The target is an RsiG-like domain-containing protein from Actinomycetota.

Target sequence: MSVVEGTDSRRRIDRIRDPAFLVDLESIDMDQLRDRRRMCDELENELSYYRRLLHGRMDLLAFELRRRSGEETRTLMEALPEILTDGPPIGDPHGRPPRIDVPDLPEDRRRRIDTVLDDNFLGRLVTIDEDELQKLQATLVEIEADISTQRSDSQHAFDAIQAELTRRYREGLGGFDELLGRA

Starting minibinder sequence: SEEELEEMIELIEKMIRKIQRRIRRSDRQFAERRERFRRRRDSVSAEEIEDFFIAKHRYRRKNRELLFTLAFDKQMLREVQRLLREERERSR

Here is the predicted structure of the unmutated complex.
């Protein structure tokens, strides 16, 4: 009943998860579709960045736990190429890293992410006792699962909006120049 | 040790250059696809428009992952460089 678009102050992920976000896309004007697509793309980009950093740290953590248990026989130097290249390539055609400002995460979750993503991870890794290391791993797994779910929701919404935009371009309702670029 | 940290830096720098080359190659390949699509603008079918969007979004997502791997590798480089500086200070 009270749909107020210009004043929606909810986090981006909550707006994207609202069922109304993707309802009746055929009736939404072109500029609003583009705005919704941009929001999904920006959020997917930010979440993908955090997801990649988390995966790298989880790989380092898993390596250290295996080293301490005696299951890992390789040196860090031998394992590092896998850690540094793990993950399929996906990307932006212009190759620039995104600006990382994630105000849309809950405050407690953002603080947890900042704690595990600080610049002293390697130094802490070798000095943390095993109990704390296992707790850190559990924390990273929990955060990664949440970020991956949000990323998937953002991708789904982007794809739905993009399908409607593609339909409009196929029917001649959009400019050819937009087809060729991001502009 | 200092020597191990120096070896890590060289390895990470090598991996960074490798990823940067992959990004440039990916960018070049998509630019060629986009140019071929642009030349046919007056004769493209509805199916070709859909195929181009699919290719564009796959390219965008792939390039994004390369960029974020690069960002992670650069962060690792900074951490190892910091550890090397600290190790050198302890030796003095």
């Amino acid at each position: 009943m009270s749909v107020v678009e210009g004043t929606d102050s909810r986090r981006r992920i909550d707006r994207i998860r609202d069922p109304a976000f993707l309802v009746d896309l055929e009736s939404i004007d072109m500029d609003q579709l583009r705005d919704r697509r941009r929001m999904c793309d920006e959020l997917e980009n930010e979440l993908s960045y955090y997801r990649r950093l988390l995966h790298g740290r989880m790989d380092l953590l898993a390596f250290e736990l295996r080293r301490r248990s005696g299951e890992e026989t390789r040196t860090l130097m031998e394992a590092l190429p896998e850690i540094l290249t793990d993950g399929p390539p996906i990307g932006d055609p212009h190759g620039r890293p995104p600006r990382i400002d994630v105000p849309d995460l809950p405050e407690d979750r953002r603080r947890r992410i900042d704690t595990v993503l600080d610049d002293n991870f390697l130094g802490r890794l070798v000095t943390i006792d095993e109990d704390e290391l296992q707790k850190l791993q559990a924390t990273l797994v929990e955060i990664e699962a949440d970020i991956s779910t949000q990323r998937s929701d953002s991708q789904h919404a982007f794809d739905a909006i993009q399908a409607e935009l593609t339909r409009r371009y196929r029917e001649g309702l959009g400019g050819f120049d937009e087809l060729l670029g991001r502009a | 040790s200092e020597e191990e940290l120096e070896e890590m830096i060289e390895l990470i720098e090598k991996m960074i250059r490798k990823i940067q080359r992959r990004i440039r190659r990916s960018d070049r390949q998509f630019a060629e696809r986009r140019e071929r699509f642009r030349r046919r603008r007056d004769s493209v079918s509805a199916e070709e428009i859909e195929d181009f969007f699919i290719a564009k979004h796959r390219y965008r997502r792939k390039n994004r992952e390369l960029l974020f791997t690069l960002a992670f590798d650069k962060q690792m480089l900074r951490e190892v460089q910091r550890l090397l500086r600290e190790e050198r200070e302890r030796s003095r």

All structures and binding changes here come from computer modelling of the interface, not from measurement.

## Design 1

Binder substitutions p.Arg61Lys, p.Leu66Tyr and p.Leu67Gln are predicted to be tolerated. Lys61 loses the salt bridges to target Glu44 and Asp159, Gln67 leaves target Arg96, and position 66 makes no lasting contact as either residue. The lost contacts appear dispensable, and the starting sequence remains the current lead.

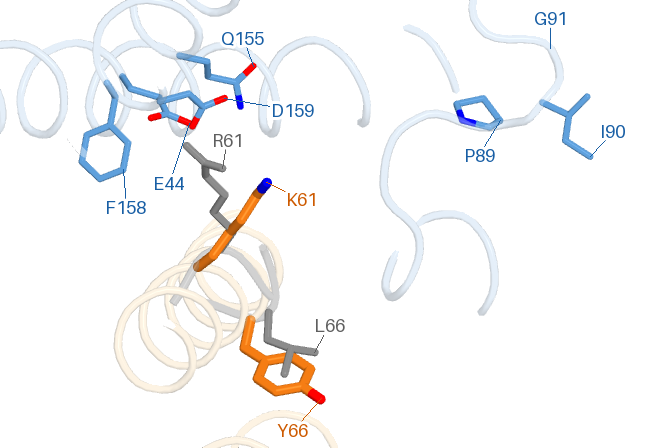
The p.Arg61Lys and p.Leu66Tyr sites with target Glu44 and Asp159, showing old side chains in gray, new ones in orange and target residues in blue. Throughout, dashed lines are the polar contacts of just the one model drawn; some don't hold up in repeat predictions, and the text doesn't count them.

## Design 2

With p.Arg64Asn, p.Glu65Arg and p.Thr69Asn, the design ranks better. Asn64 gives up salt bridges to target Asp41 and Glu44 but still hydrogen-bonds to Asn45. Arg65 forms a salt bridge with target Asp86. Asn69 keeps the hydrogen bond to target Arg52 and adds bonds to the backbone of Leu84 and Asp86. Closer polar pairing with this loop may explain the gain, although the binder also shifts position. All three substitutions enter the current lead.

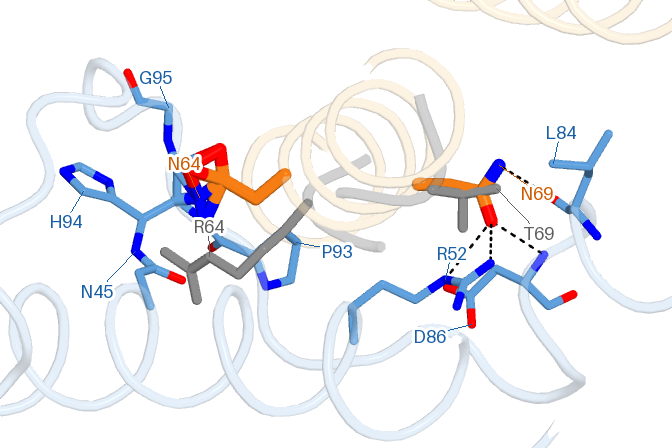
The p.Arg64Asn and p.Thr69Asn sites with target Asn45, Arg52, Leu84 and Asp86.

## Design 3

The set p.Glu7Phe, p.Arg41Leu, p.Glu50Tyr and p.Arg82Gln is predicted to be severely damaging and is dropped. Leu41 and Tyr50 cannot keep the salt bridges to target Asp177 and Arg170, respectively, and Gln82 loses target Asn120. Phe7 stays against target Met77. Lost charge pairing or the bulk of Tyr50 could be responsible.

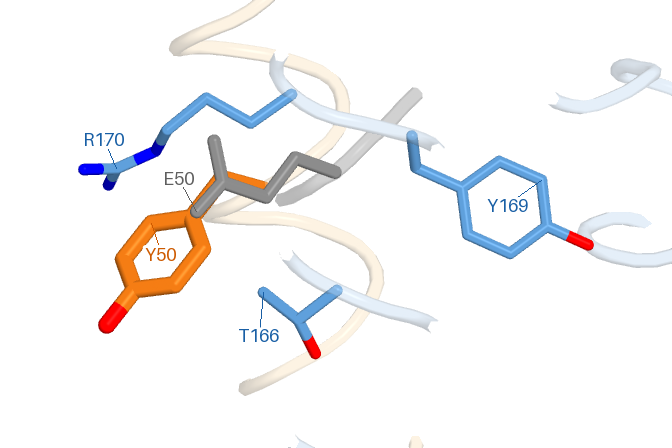
The p.Glu50Tyr site with target Thr166, Tyr169 and Arg170.

## Design 4

Combining p.Glu7Ala, p.Leu11Glu and p.Glu50Asp is predicted to impair binding greatly, so the current lead stands. Ala7 loses target Met77, while Glu11 keeps only Pro81 of the target's Met77, Leu80 and Pro81 patch. Asp50 retains the salt bridge to target Arg170 but leaves Thr166. A carboxylate on the hydrophobic face of the first helix is a plausible cause.

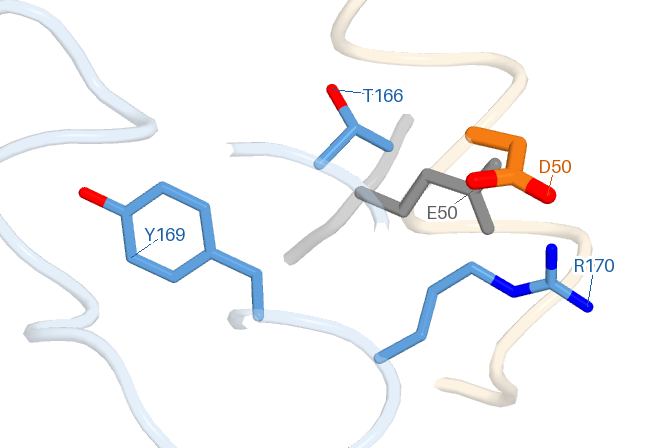
The p.Glu50Asp site with target Thr166, Tyr169 and Arg170.

## Design 5

For p.Arg38Lys, p.Ala46Gly, p.Glu50Ala and p.Asp73Asn, the predicted effect is positive. Ala50 nestles against target Tyr169 and Arg170, and binder Glu47 takes over the Arg170 salt bridge. Asn73 adds a hydrogen bond to the backbone of target Leu84, which an aspartate side chain cannot readily donate. Lys38 stays on target Leu180, and Gly46 remains peripheral. No single substitution can be credited, and all four join the current lead.

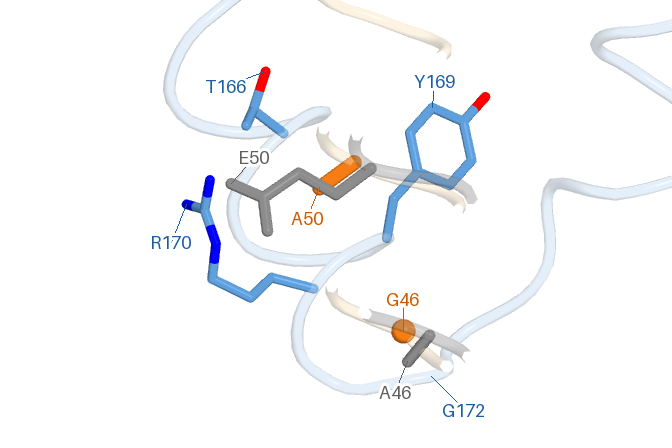
The p.Glu50Ala and p.Ala46Gly sites with target Tyr169, Arg170 and Gly172.

## Design 6

A design carrying p.Leu11Phe, p.Phe53Tyr, p.Ile54Met and p.Arg65Tyr is inferior by the score and is set aside. Tyr65 forfeits the salt bridge to target Asp86, and Met54 only grazes target Thr166. Phe11 extends to target Leu84, while Tyr53 keeps the same neighbours. Binder Asn69 also loses its bond to the Leu84 backbone, so a weaker hold on the Asp86 region may contribute.

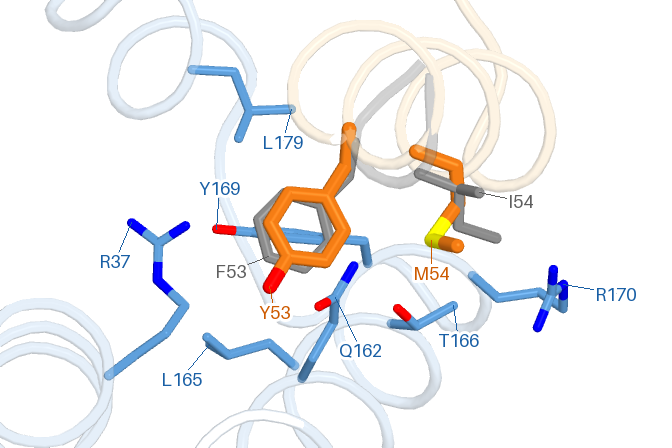
The p.Phe53Tyr and p.Ile54Met sites with target Gln162, Thr166, Tyr169 and Leu179.

## Design 7

Together, p.Glu7Arg, p.Phe30Tyr, p.Arg40Gln and p.Lys62Tyr leave the ranking essentially unchanged. Tyr30 reaches target Ala183 and Tyr62 reaches target Ile90, while Gln40 loses a marginal contact. Arg7 still lies against target Met77, suggesting that charge matters little there. The added aromatic contacts bring no net gain, and none of the substitutions is kept.

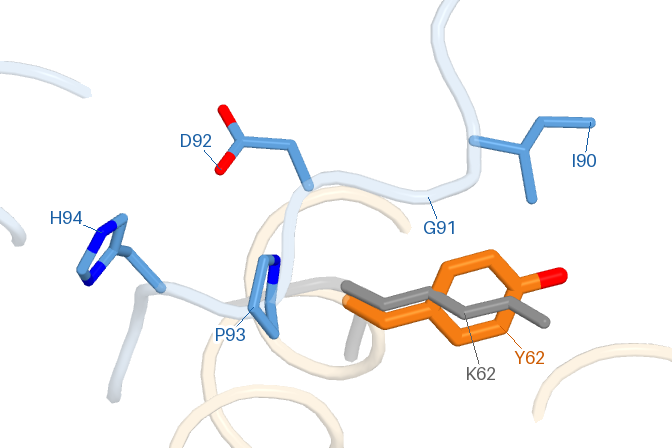
The p.Lys62Tyr site with target Ile90 through His94.

## Design 8

The predicted effect of p.Ile54Met, p.Arg58Lys, p.Arg60Phe and p.Ala71Ile is neutral. Phe60 trades a salt bridge with target Asp41 for contact with Pro97, and removes a positive charge near target Arg37, so the effects may offset. Met54 and Ile71 remain on target Thr166 and Tyr49, respectively, and Lys58 just brushes target His94. The current lead is retained.

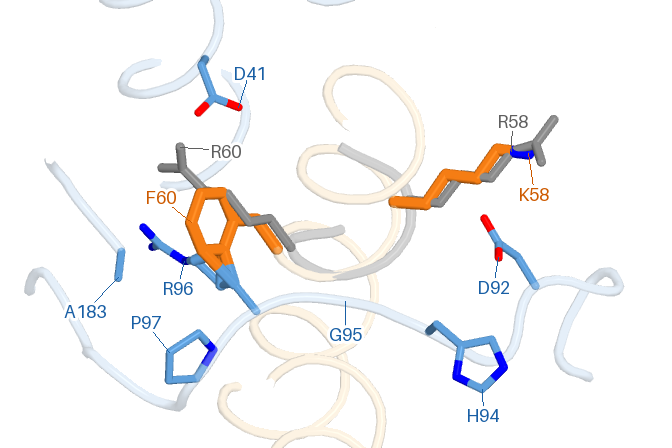
The p.Arg60Phe and p.Arg58Lys sites with target Asp41, His94 and Pro97.

## Design 9

Substitutions p.Ile49Ala, p.Lys62Glu and p.Asn63Ser rank level with the current lead, which stays. Ala49 is too short to maintain the contacts with target Tyr169 and Gly175, and positions 62 and 63 have no stable partner before or after. The bulk of binder Ile49 seems optional.

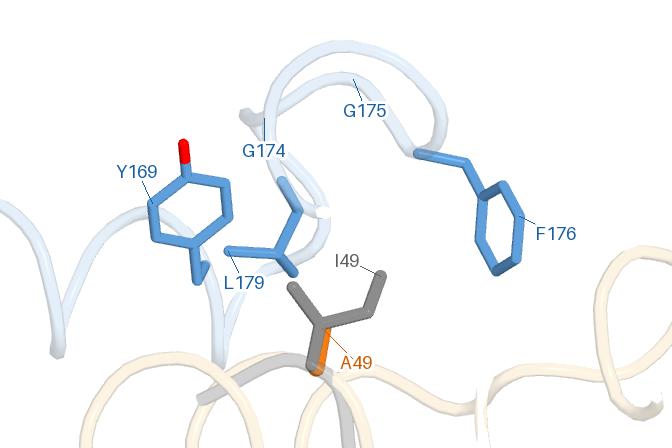
The p.Ile49Ala site with target Tyr169, Gly175 and Leu179.

## Design 10

The combination p.Ile54Ser, p.Arg60Tyr, p.Asn64Gln and p.Phe68His is predicted to be tolerated, without displacing the current lead. His68 keeps the ring's contacts with target Asn45, Ser48, Tyr49 and Arg52 and adds a hydrogen bond to Asn45, which Gln64 also bonds. Tyr60 hydrogen-bonds to target Asp41 in place of the salt bridge, and Ser54 loses target Thr166. This fairly polar surface appears to accept a polar ring.

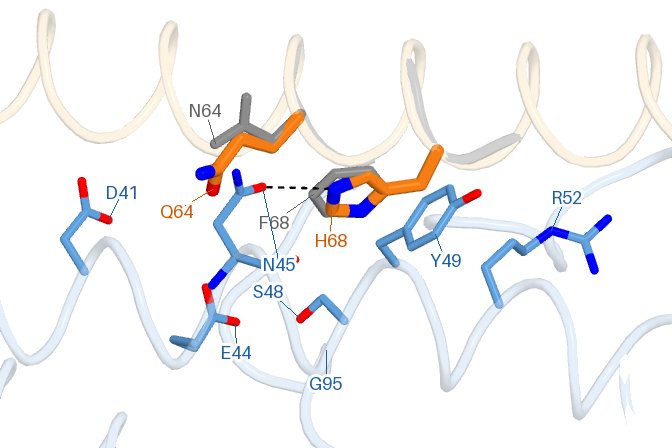
The p.Phe68His and p.Asn64Gln sites with target Asn45, Ser48, Tyr49 and Arg52.

## Design 11

With p.Ala50Ile, p.Lys56Phe and p.Phe72Ser, the design ranks far worse and is discarded. Binder Phe72 spans target Arg52, Leu53, Gly56, Ile83 and Leu84, whereas Ser72 reaches only Arg52. Phe56 loses hydrogen bonds to the backbone of target Leu179 and Arg182, Ile50 exchanges target Tyr169 for Thr166, and the binder shifts. Emptying the hydrophobic site around position 72 is a likely contributor.

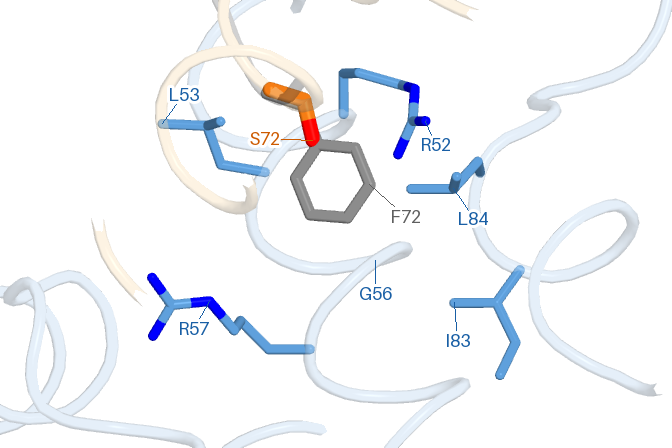
The p.Phe72Ser site with target Arg52, Leu53, Gly56, Ile83 and Leu84.

## Design 12

Introducing p.Asp27Gly, p.Glu47Gln and p.Arg82Gln makes little difference to the score, and they are not adopted. Gln47 replaces the salt bridge to target Arg170 with a hydrogen bond, Gln82 lets go of target Asp119, and position 27 stays clear of the target. This suggests that p.Arg82Gln was not the main problem in design 3, though the background differs.

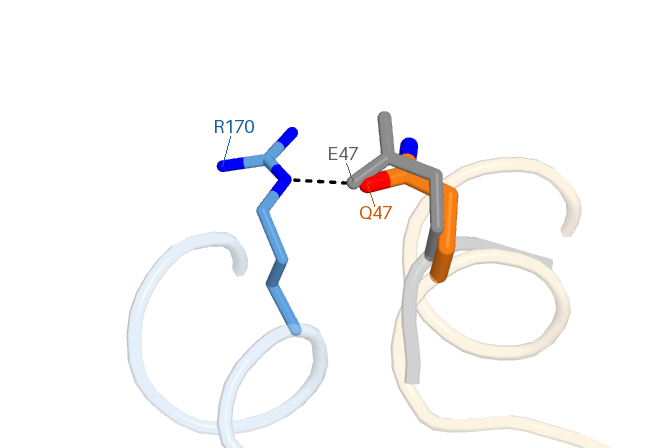
The p.Glu47Gln site with target Arg170.

## Design 13

The predicted effect of p.Lys62Glu, p.Asn69Gln and p.Phe72Asn is strongly negative, leaving the current lead in place. Asn72 abandons the hydrophobic site, Gln69 loses the hydrogen bonds to target Arg52 and Leu84, and the binder moves. Glu62 makes no contact and was tolerated in design 9. Both designs that replace Phe72 with a small polar residue fare badly, which points to the ring, although neither isolates it.

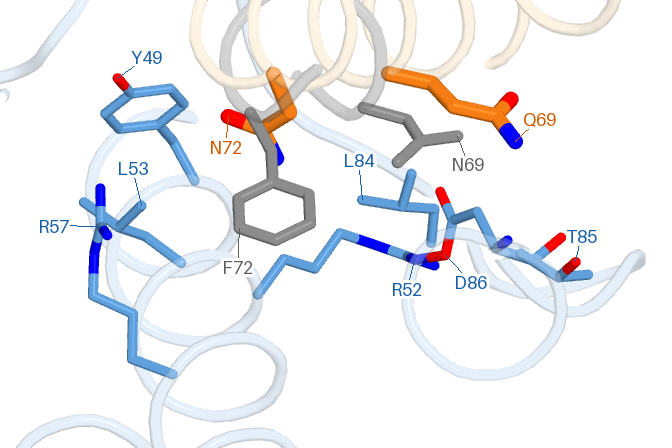
The p.Phe72Asn and p.Asn69Gln sites with target Tyr49, Arg52, Leu53 and Leu84.

## Design 14

A design with p.Glu7Pro, p.Arg41Lys, p.Asn69His and p.Leu83Met scores about as well as the current lead and is not carried forward. His69 preserves the hydrogen bonds to target Arg52 and the Leu84 backbone, so it seems a workable stand-in for asparagine. Lys41 stays on target Phe176 without the Asp177 salt bridge. Pro7 leaves target Met77, while Met83 reaches it and keeps Leu122.

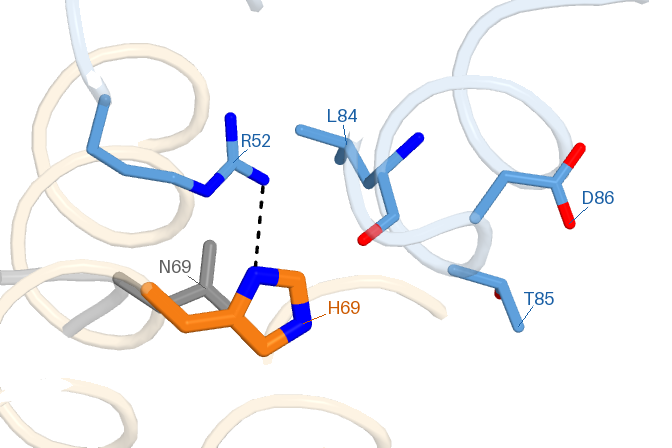
The p.Asn69His site with target Arg52, Leu84 and Asp86.

## Design 15

Substitutions p.Gly46Arg, p.Arg58Met, p.Arg60Glu and p.Asn73Val are predicted to have little effect on binding, so the current lead holds. Arg46 lies along target Arg170, Glu171 and Gly172, and Met58 skims Asp92 and His94. Glu60 puts a like charge beside target Asp41. Val73 stays on target Leu84 but cannot hydrogen-bond to it. Neither lost polar interaction appears essential, unless the new contacts compensate.

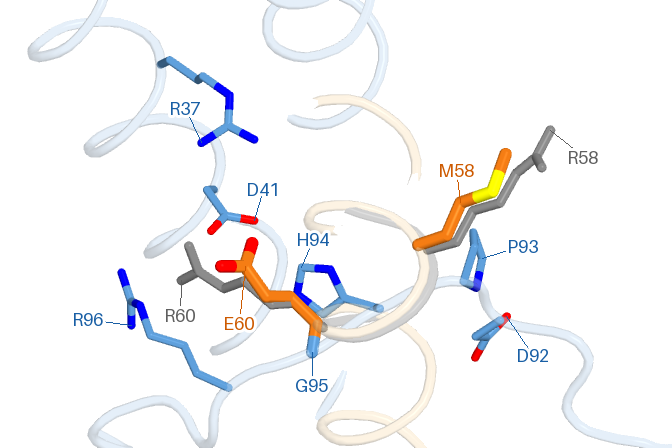
The p.Arg60Glu and p.Arg58Met sites with target Arg37, Asp41, Asp92 and His94.

## Design 16

With p.Phe37Trp, p.Tyr59Phe, p.Arg61Gln and p.Asn73Val, the ranking again holds steady, and the substitutions are not kept. Trp37 retains target Phe176 but loses Leu180, and Val73 again rests on target Leu84. Phe59 and Gln61 have no lasting partners. The binder shifts and its first helix loses contacts with target Leu76 and Met77; the contacts do not explain why this costs so little.

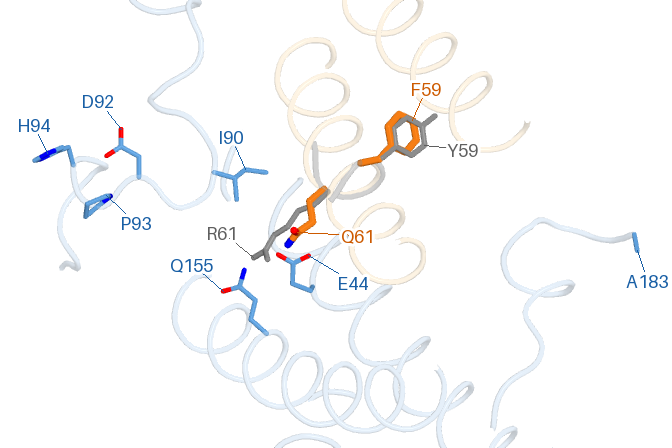
The p.Arg61Gln and p.Tyr59Phe sites with target Glu44, Ile90 and Gln155.

## What the predictions favor

Design 5 is the best overall, ranking above the start with a confidently predicted interface. It carries p.Arg38Lys, p.Ala46Gly, p.Glu50Ala, p.Arg64Asn, p.Glu65Arg, p.Thr69Asn and p.Asp73Asn.

Final sequence: SEEELEEMIELIEKMIRKIQRRIRRSDRQFAERRERFKRRRDSVSGEEIADFFIAKHRYRRKNNRLLFNLAFNKQMLREVQRLLREERERSR

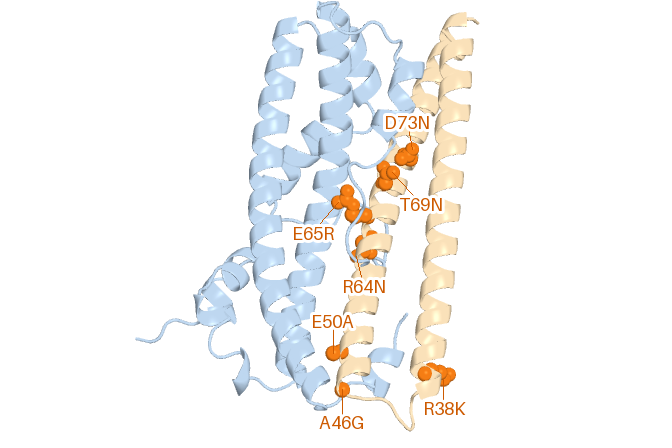
The final complex, with the target in pale blue, the binder in pale orange and side chains that differ from the start as orange spheres.

Because substitutions came in groups, preferences at single positions are inferences. The predictions favor a large hydrophobic ring at binder position 72, against target Leu53, Ile83 and Leu84, and leucine at 11, against target Met77, Leu80 and Pro81. Binder Phe53 has extensive contacts around target Tyr169 and Leu179, and position 68 accepts phenylalanine or histidine beside target Tyr49. Binder Met76 and Glu79 engage the target's Leu122 region but were never varied.

Among polar contacts, the predictions favor arginine at binder position 65, paired with target Asp86, and asparagine or histidine at 69, bonded to target Arg52 and the Leu84 backbone. An amide at 64 suits target Asn45. Near target Arg170, alanine at 50 works with glutamate or glutamine at 47. Binder positions 7, 54 and 58 to 63 appear permissive.

The substitutions to avoid are small polar residues at 72 and an acidic residue at 11. Tyrosine, aspartate and isoleucine at 50 also call for caution, as each appears only in a design that ranks far worse.